# Reshaping a nanobody against an SRPBCC domain-containing protein

The surface covered by this nanobody brought together a helix, several strands and neighboring loops, mixing aromatic and aliphatic side chains with a few charged ones. It belongs to an SRPBCC domain-containing protein from Planctomycetales, and the sequence shown may be just one domain. All structures and binding outcomes described here are computational predictions, and none was measured.

Target sequence: MKYMLLIYGNENCWTEEERQACMLESMGVCQDLEAKGKFVAASPLHSVATATSLQIRGGQKLITDGPFAETTEQLGGYYIIDVDDLDEALEIAARLPPAKKGTVEIRPVFDVARVSEVSDCDIVSSRELKFSREEVFAAIADPERLARWWGPAGFTNTFHEFDFHPGGNWRFIMHGPDGKDYENHNVFESIVRPDLISLQHVCPPQFHMTMTLTALLNGGTRIHWRQRFADAQIRNAVAKFAGDANEQNFDRLTAELQRGADGSAD

Starting nanobody: EVQLVESGGGLVQAGGSLRLSCAASGSISNFPLSRWYRQAPGKQRELVASILSDGKTNYVDSVKGRFTISRDNAENTLYLQMNSLKPEDTAVYYCWDLDTKGFGSEYWGQGTQVTVSS

Structure prediction before any mutation:
């Protein structure tokens, strides 16, 4: 598990000789940790006198000299370590010279790669759309609209249940261009307006789906679909069909968004 | 509607061989993924073997080198050749087929009993 060690101290409580000795001793700790495979990164920071702070409020930049936080102890450096638990992180922190005159704050590092990890069980598709996240989200959240665009080309839908909340059921029939009906059942998991919809496709083949909406600088949206299957063989069987199917589905979503923009709903 | 019907099970001595068949009937054929599962008494159903429409196969380690999955697309029939049978292979064997259209359907057979005596 990775931990960040945030080194806080009063810059006025150190002589230059003490700082240099502290840095040399700290380098020794880093070398020991690296030899044990527990070192990730470390760096001292220059004085807070070199800091610049930026805020954006109501579209307005506010730039000031100095640190954002006015405190009796200033951030002076950091470590990232890879250890078994917090007790081990505390033992390492106690070895650091700054712990004797200041404070070492220990925080577990959030693993961003785990959130965005793509596996061999995944099918991932994306599209950039010339509509806001709110407009795209509305086309998903409205069952009458969703029924018009859901599925690859030639499919139509009959919705039996669409409870758009976490734990809600989405039960429907897809009517194929081959004249066959395909019963579908999803259960919504997470809904975060206007950014995220996740669901579990509980009828076979089962998959977990995440739809993420990201704002583009031009006012548009990137929609990102991840379908995660139970195993790679099921994913590979579906993937022979799903790439083209997802592109067709995005074409239908685009057409639905265009109809809403034109005010042609009636 | 698709129906899957297994055959070829029975009683066999340890070291013997059996060939299971699974005939698919109805309006669908050429499944993208087909599998054999088995369920021993008091145990959960487990995957035994799988075959993709391109012919790629996979096996659970306990049957690797002894069992062979195959498919005759012209007859729409899935096979499991079981050689060097062991008492621990005793189970009800199920065939399974996947149709990926319309976000999919799976089909199960009713099962066929295989009993391996020591």
């Amino acid at each position: 598990m990775k931990y960040m060690l945030l080194i806080y101290g009063n810059e006025n409580c150190w002589t230059e000789e003490e700082r240099q000795a502290c840095m040399l001793e700290s380098m020794g700790v880093c070398q020991d940790l690296e030899a044990k495979g527990k070192f990730v990164a470390a760096s001292p920071l220059h004085s807070v006198a070199t800091a610049t702070s930026l805020q954006i409020r109501g579209g307005q930049k506010l730039i000031t000299d100095g640190p954002f936080a006015e405190t009796t102890e200033q951030l002076g450096g950091y470590y990232i370590i890879d250890v078994d638990d917090l007790d081990e992180a505390l033992e390492i922190a106690a070895r650091l010279p700054p712990a004797k005159k200041g404070t070492v704050e220990i925080r577990p590092v959030f693993d961003v790669a785990r959130v965005s990890e793509v596996s061999d069980c995944d099918i991932v598709s994306s599209r950039e759309l010339k509509f806001s996240r709110e407009e795209v989200f509305a086309a998903i959240a409205d069952p009458e609209r969703l029924a018009r665009w859901w599925g690859p080309a030639g499919f139509t839908n009959t919705f039996h249940e669409f409870d758009f909340h976490p734990g809600g059921n989405w039960r429907f029939i897809m009517h194929g261009p081959d004249g066959k009906d395909y019963e579908n059942h999803n259960v919504f998991e997470s809904i975060v307006r206007p950014d995220l919809i996740s669901l579990q496709h509980v009828c076979p083949p089962q998959f977990h789906m995440t739809m993420t909406l990201t704002a583009l600088l031009n006012g548009g949206t990137r929609i990102h679909w991840r379908q995660r299957f139970a195993d790679a063989q099921i994913r590979n069987a579906v993937a022979k069909f799903a790439g083209d199917a997802n592109e067709q589905n995005f074409d239908r979503l685009t057409a639905e968004l265009q109809r809403g923009a034109d005010g042609s709903a009636d | 509607e698709v129906q899957l019907v297994e055959s070829g099970g029975g009683l066999v001595q340890a070291g013997g061989s059996l060939r299971l068949s699974c005939a698919a009937s109805g309006s669908i054929s050429n499944f993208p993924l087909s599998r054999w599962y088995r369920q021993a008494p008091g145990k959960q159903r487990e995957l035994v073997a799988s075959i993709l429409s391109d012919g790629k196969t996979n096996y659970v380690d306990s049957v690797k080198g002894r069992f062979t999955i195959s498919r005759d697309n012209a007859e729409n029939t899935l096979y499991l050749q079981m050689n060097s049978l062991k008492p621990e292979d005793t189970a009800v064997y199920y065939c399974w087929d996947l149709d990926t259209k319309g976000f999919g359907s799976e089909y199960w057979g009713q099962g066929t009993q295989v009993t391996v005596s020591s």

Numbering runs sequentially along each chain and follows no antibody scheme. Each mutant was compared with the reference, meaning the best design up to that point. All replacements were in the nanobody.

## Arg35Thr and Gly102Phe

Combining Arg35Thr in CDR1 with Gly102Phe in CDR3 was strongly disfavored by the calculation. Arg35 had formed a salt bridge with target Asp231 and a hydrogen bond to Gln233, while Gly102 only grazed the target's Phe155, Met174, Tyr182 and Asn184. Threonine is short and uncharged, and phenylalanine needs far more room than glycine. Either could have been responsible, but the mutant could not be placed reliably on the target.

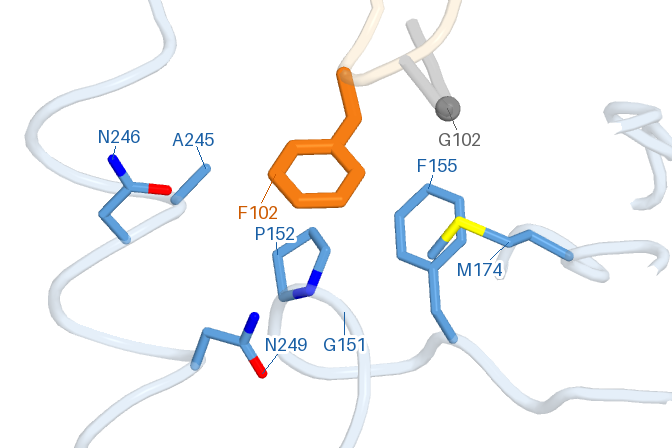
Gly102Phe near target Phe155 and Met174, with the old side chain in gray, the new one in orange and target residues in blue. Each close-up shows one of several predicted models, with close polar atoms joined by dashes; the text goes by what most predictions agree on, which may be fewer bonds.

## Leu98Trp and Phe103Tyr

The mutant carrying Leu98Trp and Phe103Tyr, both in CDR3, ranked far lower. Leu98 had rested on target Pro205, and Phe103 against the target's Trp150, Met174 and Phe207. Both replacements added bulk at occupied sites, so crowding was plausible, though no dependable model of the complex emerged to show it.

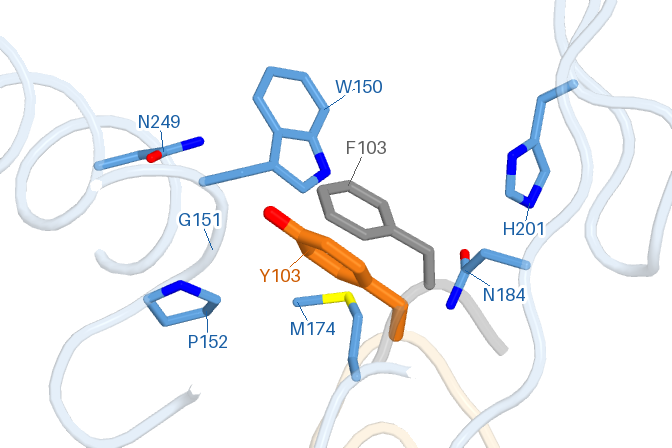
Phe103Tyr with target Trp150, Met174 and Asn249.

## Ser27Asp and Lys101Leu

Ser27Asp in CDR1 together with Lys101Leu in CDR3 was predicted to diminish binding. Ser27 had no consistent partner, whereas Lys101 lay against target Tyr182. A lysine's long, flexible chain can stretch along an aromatic ring in a way that branched leucine may not. The mutant's position was too uncertain to test that idea, and the starting design remained the reference.

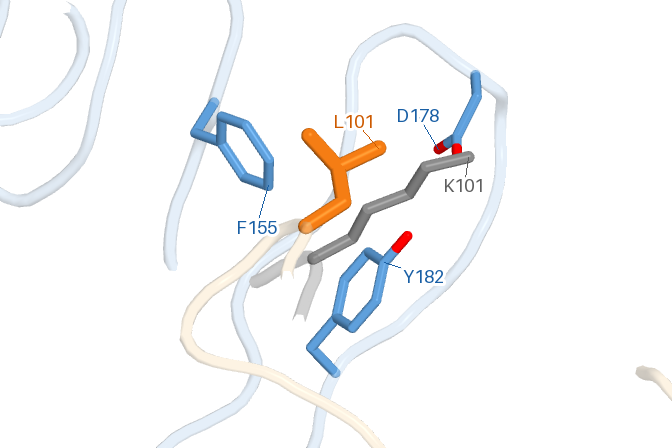
Lys101Leu beside target Phe155, Asp178 and Tyr182.

## Phe103Tyr and Ser105Gln

With Phe103Tyr and Ser105Gln in CDR3, the predicted effect was large and positive, and this mutant became the reference. Tyr103 kept phenylalanine's contacts with target Trp150, Met174 and Phe207. Gln105, like the serine before it, only brushed the target's Pro204 and Pro205. These similar contacts did not explain the gain or assign it to either replacement. Since tyrosine was evidently acceptable, however, Leu98Trp became the likelier cause of the earlier drop.

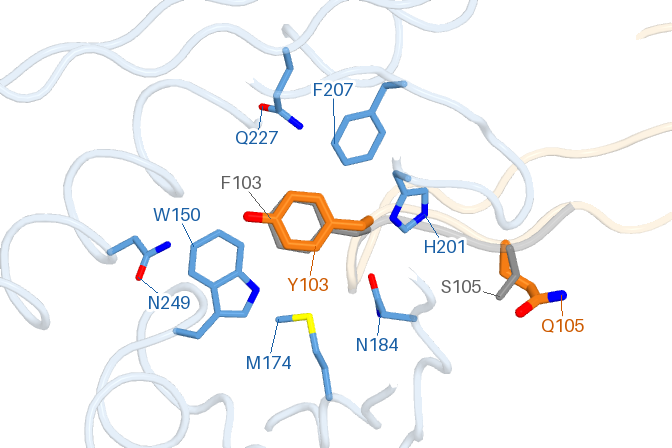
Phe103Tyr and Ser105Gln with target Trp150, Met174 and Phe207.

## Leu98Arg and Glu106Tyr

The calculation heavily disfavored the CDR3 pair Leu98Arg and Glu106Tyr. In the reference, Leu98 sat against target Pro205 and Ile234, and Glu106 against Pro204. No trustworthy binding arrangement was found for the mutant. Both mutants with a larger residue at 98 had now fared badly, suggesting a snug nonpolar site, although each also carried another replacement.

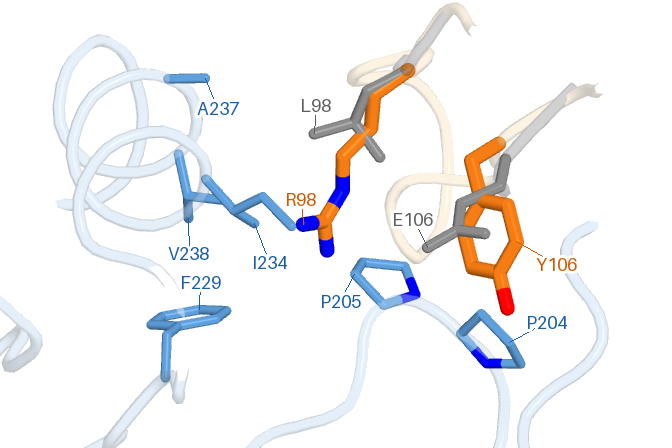
Leu98Arg and Glu106Tyr laid onto the earlier design's pose, near target Pro204, Pro205 and Ile234.

## Lys101Gly

On its own, Lys101Gly in CDR3 ranked lower. Where lysine had leaned on target Tyr182, glycine hardly reached it. Lost packing and a floppier loop were both reasonable explanations. Taken with the leucine mutant, this suggested that lysine's reach was useful, so Lys101 stayed.

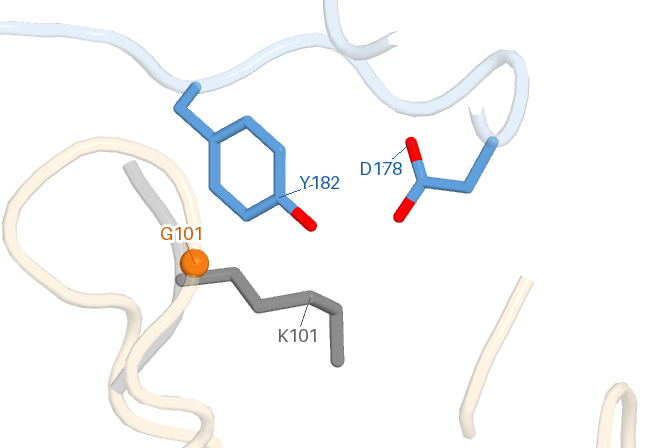
Lys101Gly next to target Asp178 and Tyr182.

## Thr100Val

Thr100Val in CDR3 was predicted to boost binding and was carried forward. Threonine had contacted Ala237 and Val238 on the target helix, whereas valine met Val238 and Phe241. The two side chains have nearly the same shape, but valine has a methyl in place of the hydroxyl, which probably suited this greasy helix face better.

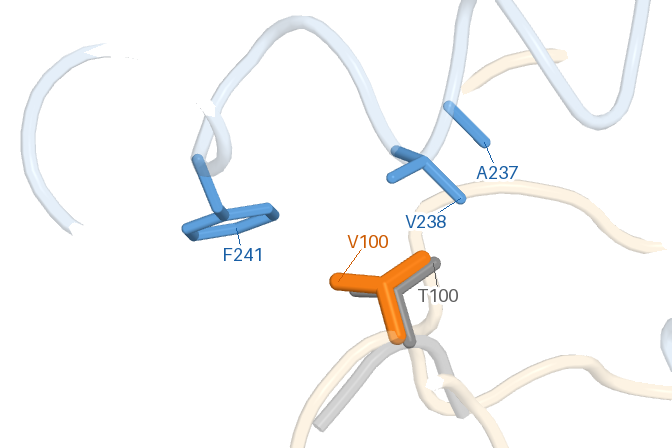
Thr100Val against target Ala237, Val238 and Phe241.

## Glu106Ala

The predicted effect of Glu106Ala in CDR3 was negative, leaving the reference unchanged. Glutamate had lain against target Pro204. Alanine touched both Pro204 and Pro205 and formed a backbone-to-backbone hydrogen bond with Pro204.

That local gain came with changes elsewhere. The nanobody picked up contacts with target Ile234, Gly151 and Pro152, but Pro32 left target Ala237, Tyr103 left target Phe207, and the Gly102 backbone lost its hydrogen bond to target Asn184. Those losses may have outweighed the gains.

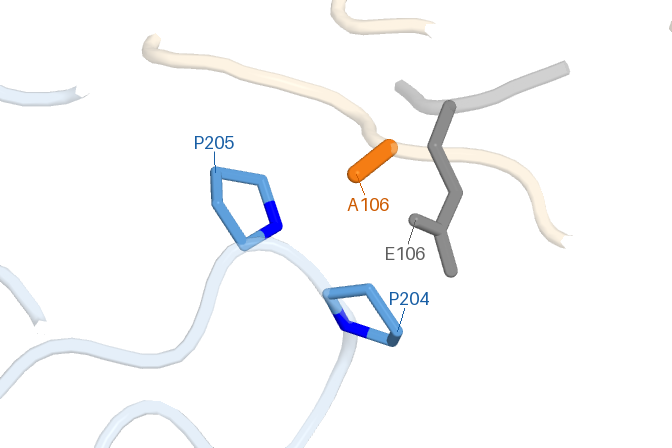
Glu106Ala beside target Pro204 and Pro205.

## Gly104Phe and Glu106Ala

Pairing Gly104Phe with Glu106Ala in CDR3 was favored by the calculation, and both entered the reference. Gly104 had merely skimmed the target's Pro204 and Pro205. Phenylalanine reached into a hydrophobic pocket lined by target Pro205, Phe229, Val238, Phe241 and Ala242, while Ala106 again made its backbone hydrogen bond.

Because Glu106Ala alone had ranked below the same reference, the gain pointed to Phe104. Burying its ring apparently more than paid for several losses, including a salt bridge between nanobody Asp99 and target Lys180.

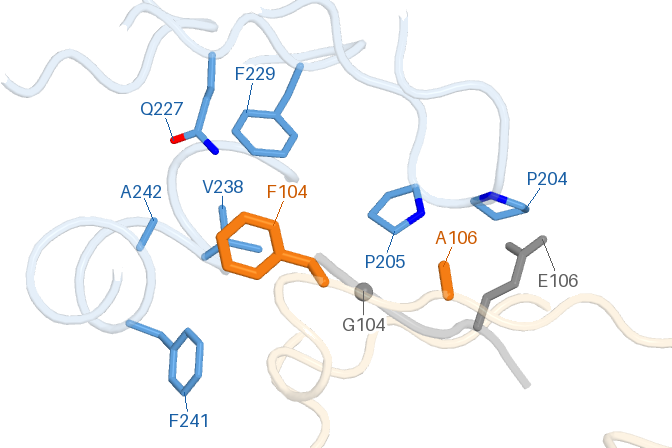
Gly104Phe and Glu106Ala with target Pro204, Pro205, Phe229, Val238 and Phe241.

## Tyr103Val and Ala106Met

Tyr103Val with Ala106Met, both in CDR3, was predicted to diminish binding sharply. By then Tyr103 was nestled among target Trp150, Gly151, Pro152, Met174 and Ala245, with hydrogen bonds to Asn246 and Asn249. Valine contacted the target's Phe155, Met174 and Tyr182 and made neither bond. Met106 stayed on the target prolines but lacked alanine's backbone hydrogen bond. Losing the large ring was a plausible cause, though the two replacements were not separated.

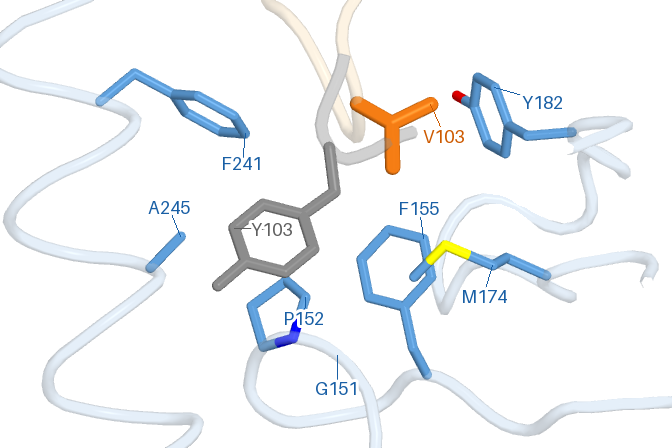
Tyr103Val among target Pro152, Phe155, Met174 and Tyr182.

## Leu52Val and Val100Ser

A mutant with Leu52Val in CDR2 and Val100Ser in CDR3 ranked about level with the reference and was not kept. Either residue at 52 made only glancing contact with target Gln233. Serine gave up most of valine's contact with the target helix, but Leu98 gained target Ala237, and Phe104 gained target Phe207 and Gln227. These neighbors may have compensated, making valine's earlier advantage dependent on its surroundings.

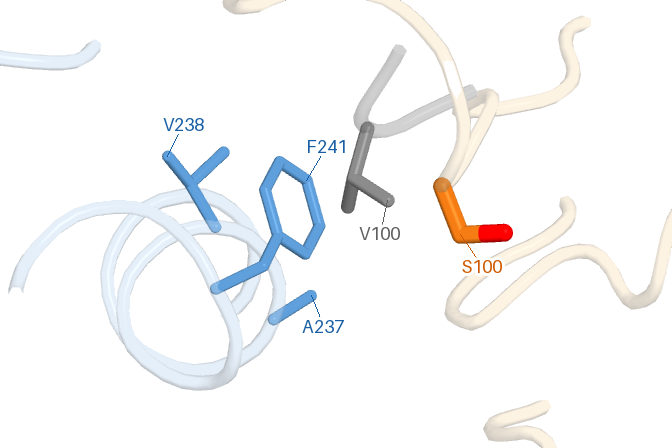
Val100Ser near target Ala237, Val238 and Phe241.

## Pro32Lys and Asp99Glu

Pro32Lys in CDR1 and Asp99Glu in CDR3 together ranked higher, giving a new reference. Lys32 made less contact with target Ala237 than proline had. Asp99 had been left without a steady partner, and glutamate, one methylene longer, restored the salt bridge to target Lys180.

The Lys101 backbone also gained a hydrogen bond to target Tyr182, and Tyr103 traded target Trp150 and Gly151 for Phe155 and Tyr182. The salt bridge offered an appealing explanation, but neither replacement was tried alone.

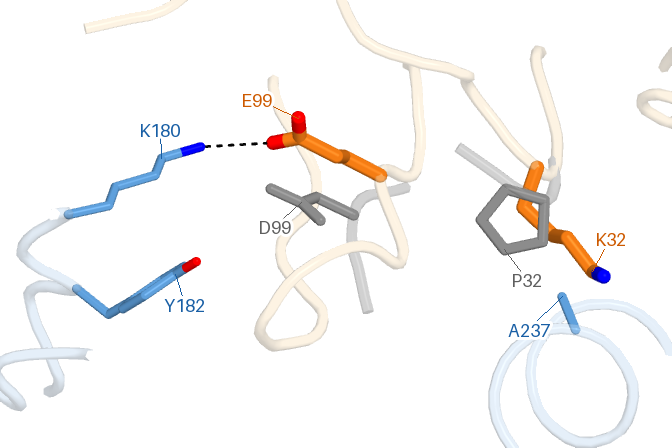
Pro32Lys and Asp99Glu with target Lys180, Tyr182 and Ala237.

## Leu33Val and Tyr103Phe

The predicted effect of Leu33Val in CDR1 plus Tyr103Phe in CDR3 was essentially neutral, so the reference stood. The shorter Val33 held on to target Gln233 but lost Ile234. Phe103 retained tyrosine's contacts with target Phe155, Met174, Tyr182 and Phe241, missing only Pro152, which suggested that the ring mattered more than the hydroxyl at this stage. The Glu99 salt bridge and Lys101 backbone hydrogen bond also vanished without evident cost, a reason not to lean too hard on either.

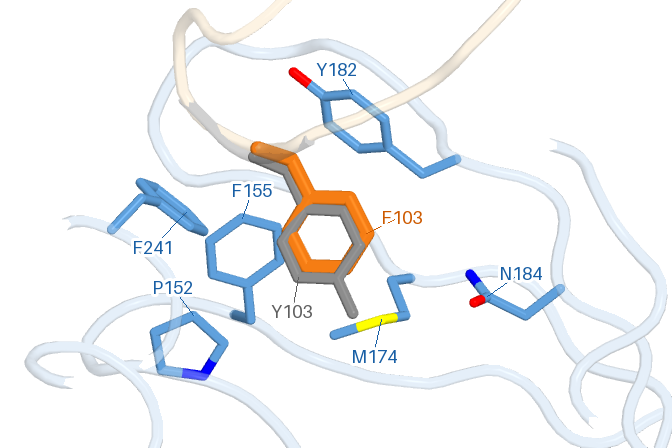
Tyr103Phe among target Phe155, Met174, Tyr182 and Phe241.

## Lys32Ile

Lys32Ile in CDR1 was neither favored nor disfavored to any real degree, and lysine was retained. Isoleucine settled against target Ala237, which lysine had scarcely touched. Covering so small a side chain apparently added little.

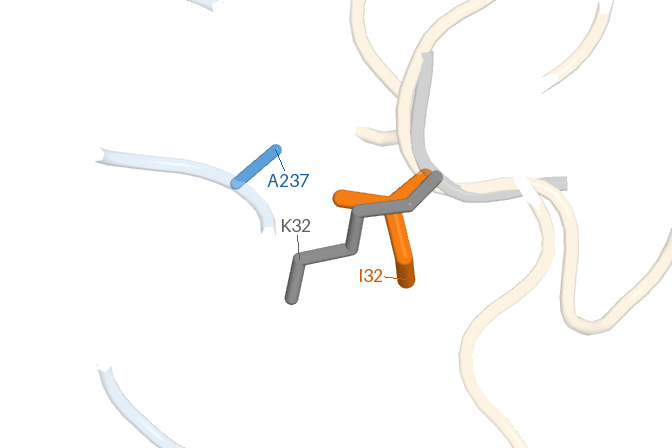
Lys32Ile beside target Ala237.

## The resulting design

The best design overall was the reference established by Pro32Lys and Asp99Glu, which also carried Thr100Val, Phe103Tyr, Gly104Phe, Ser105Gln and Glu106Ala. It ranked far higher than the starting nanobody, and its interface was predicted with confidence.

Final nanobody: EVQLVESGGGLVQAGGSLRLSCAASGSISNFKLSRWYRQAPGKQRELVASILSDGKTNYVDSVKGRFTISRDNAENTLYLQMNSLKPEDTAVYYCWDLEVKGYFQAYWGQGTQVTVSS

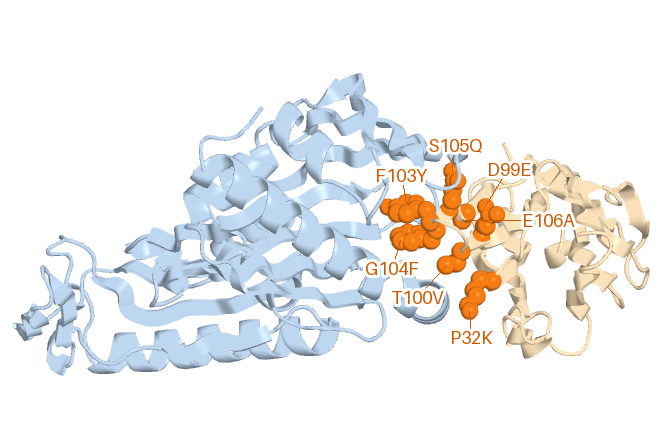
The whole final complex, with the target in pale blue, the nanobody in pale orange and side chains that differ from the start as orange spheres.

## What the predictions favor on this target

The predictions favored an interface led by aromatic rings in CDR3. Phe104 filled the pocket between the target's Pro205, Phe207, Phe229, Val238 and Phe241, while tyrosine or phenylalanine at 103 covered target Phe155, Met174 and Tyr182. Compact nonpolar residues suited the flanks, with Leu98 on target Pro205 and Val238, and Val100 on target Phe241, although serine was later tolerated at 100. Ala106 lay against the target prolines but was favored only alongside Phe104.

Polar contacts completed the modelled interface. Nanobody Arg35 paired with target Asp231 and, like Ser50, hydrogen-bonded to Gln233. Glu99 and Tyr107 engaged target Lys180, and Lys101 met target Tyr182. Positions 32, 33 and 52 appeared more forgiving.

The calculations argued most directly against stripping the side chain from Lys101 or introducing Ala106 alone. On the less certain evidence of paired replacements, they also argued against shortening Arg35, putting bulk at 102, enlarging or charging Leu98, placing tyrosine or methionine at 106, and removing the ring at 103.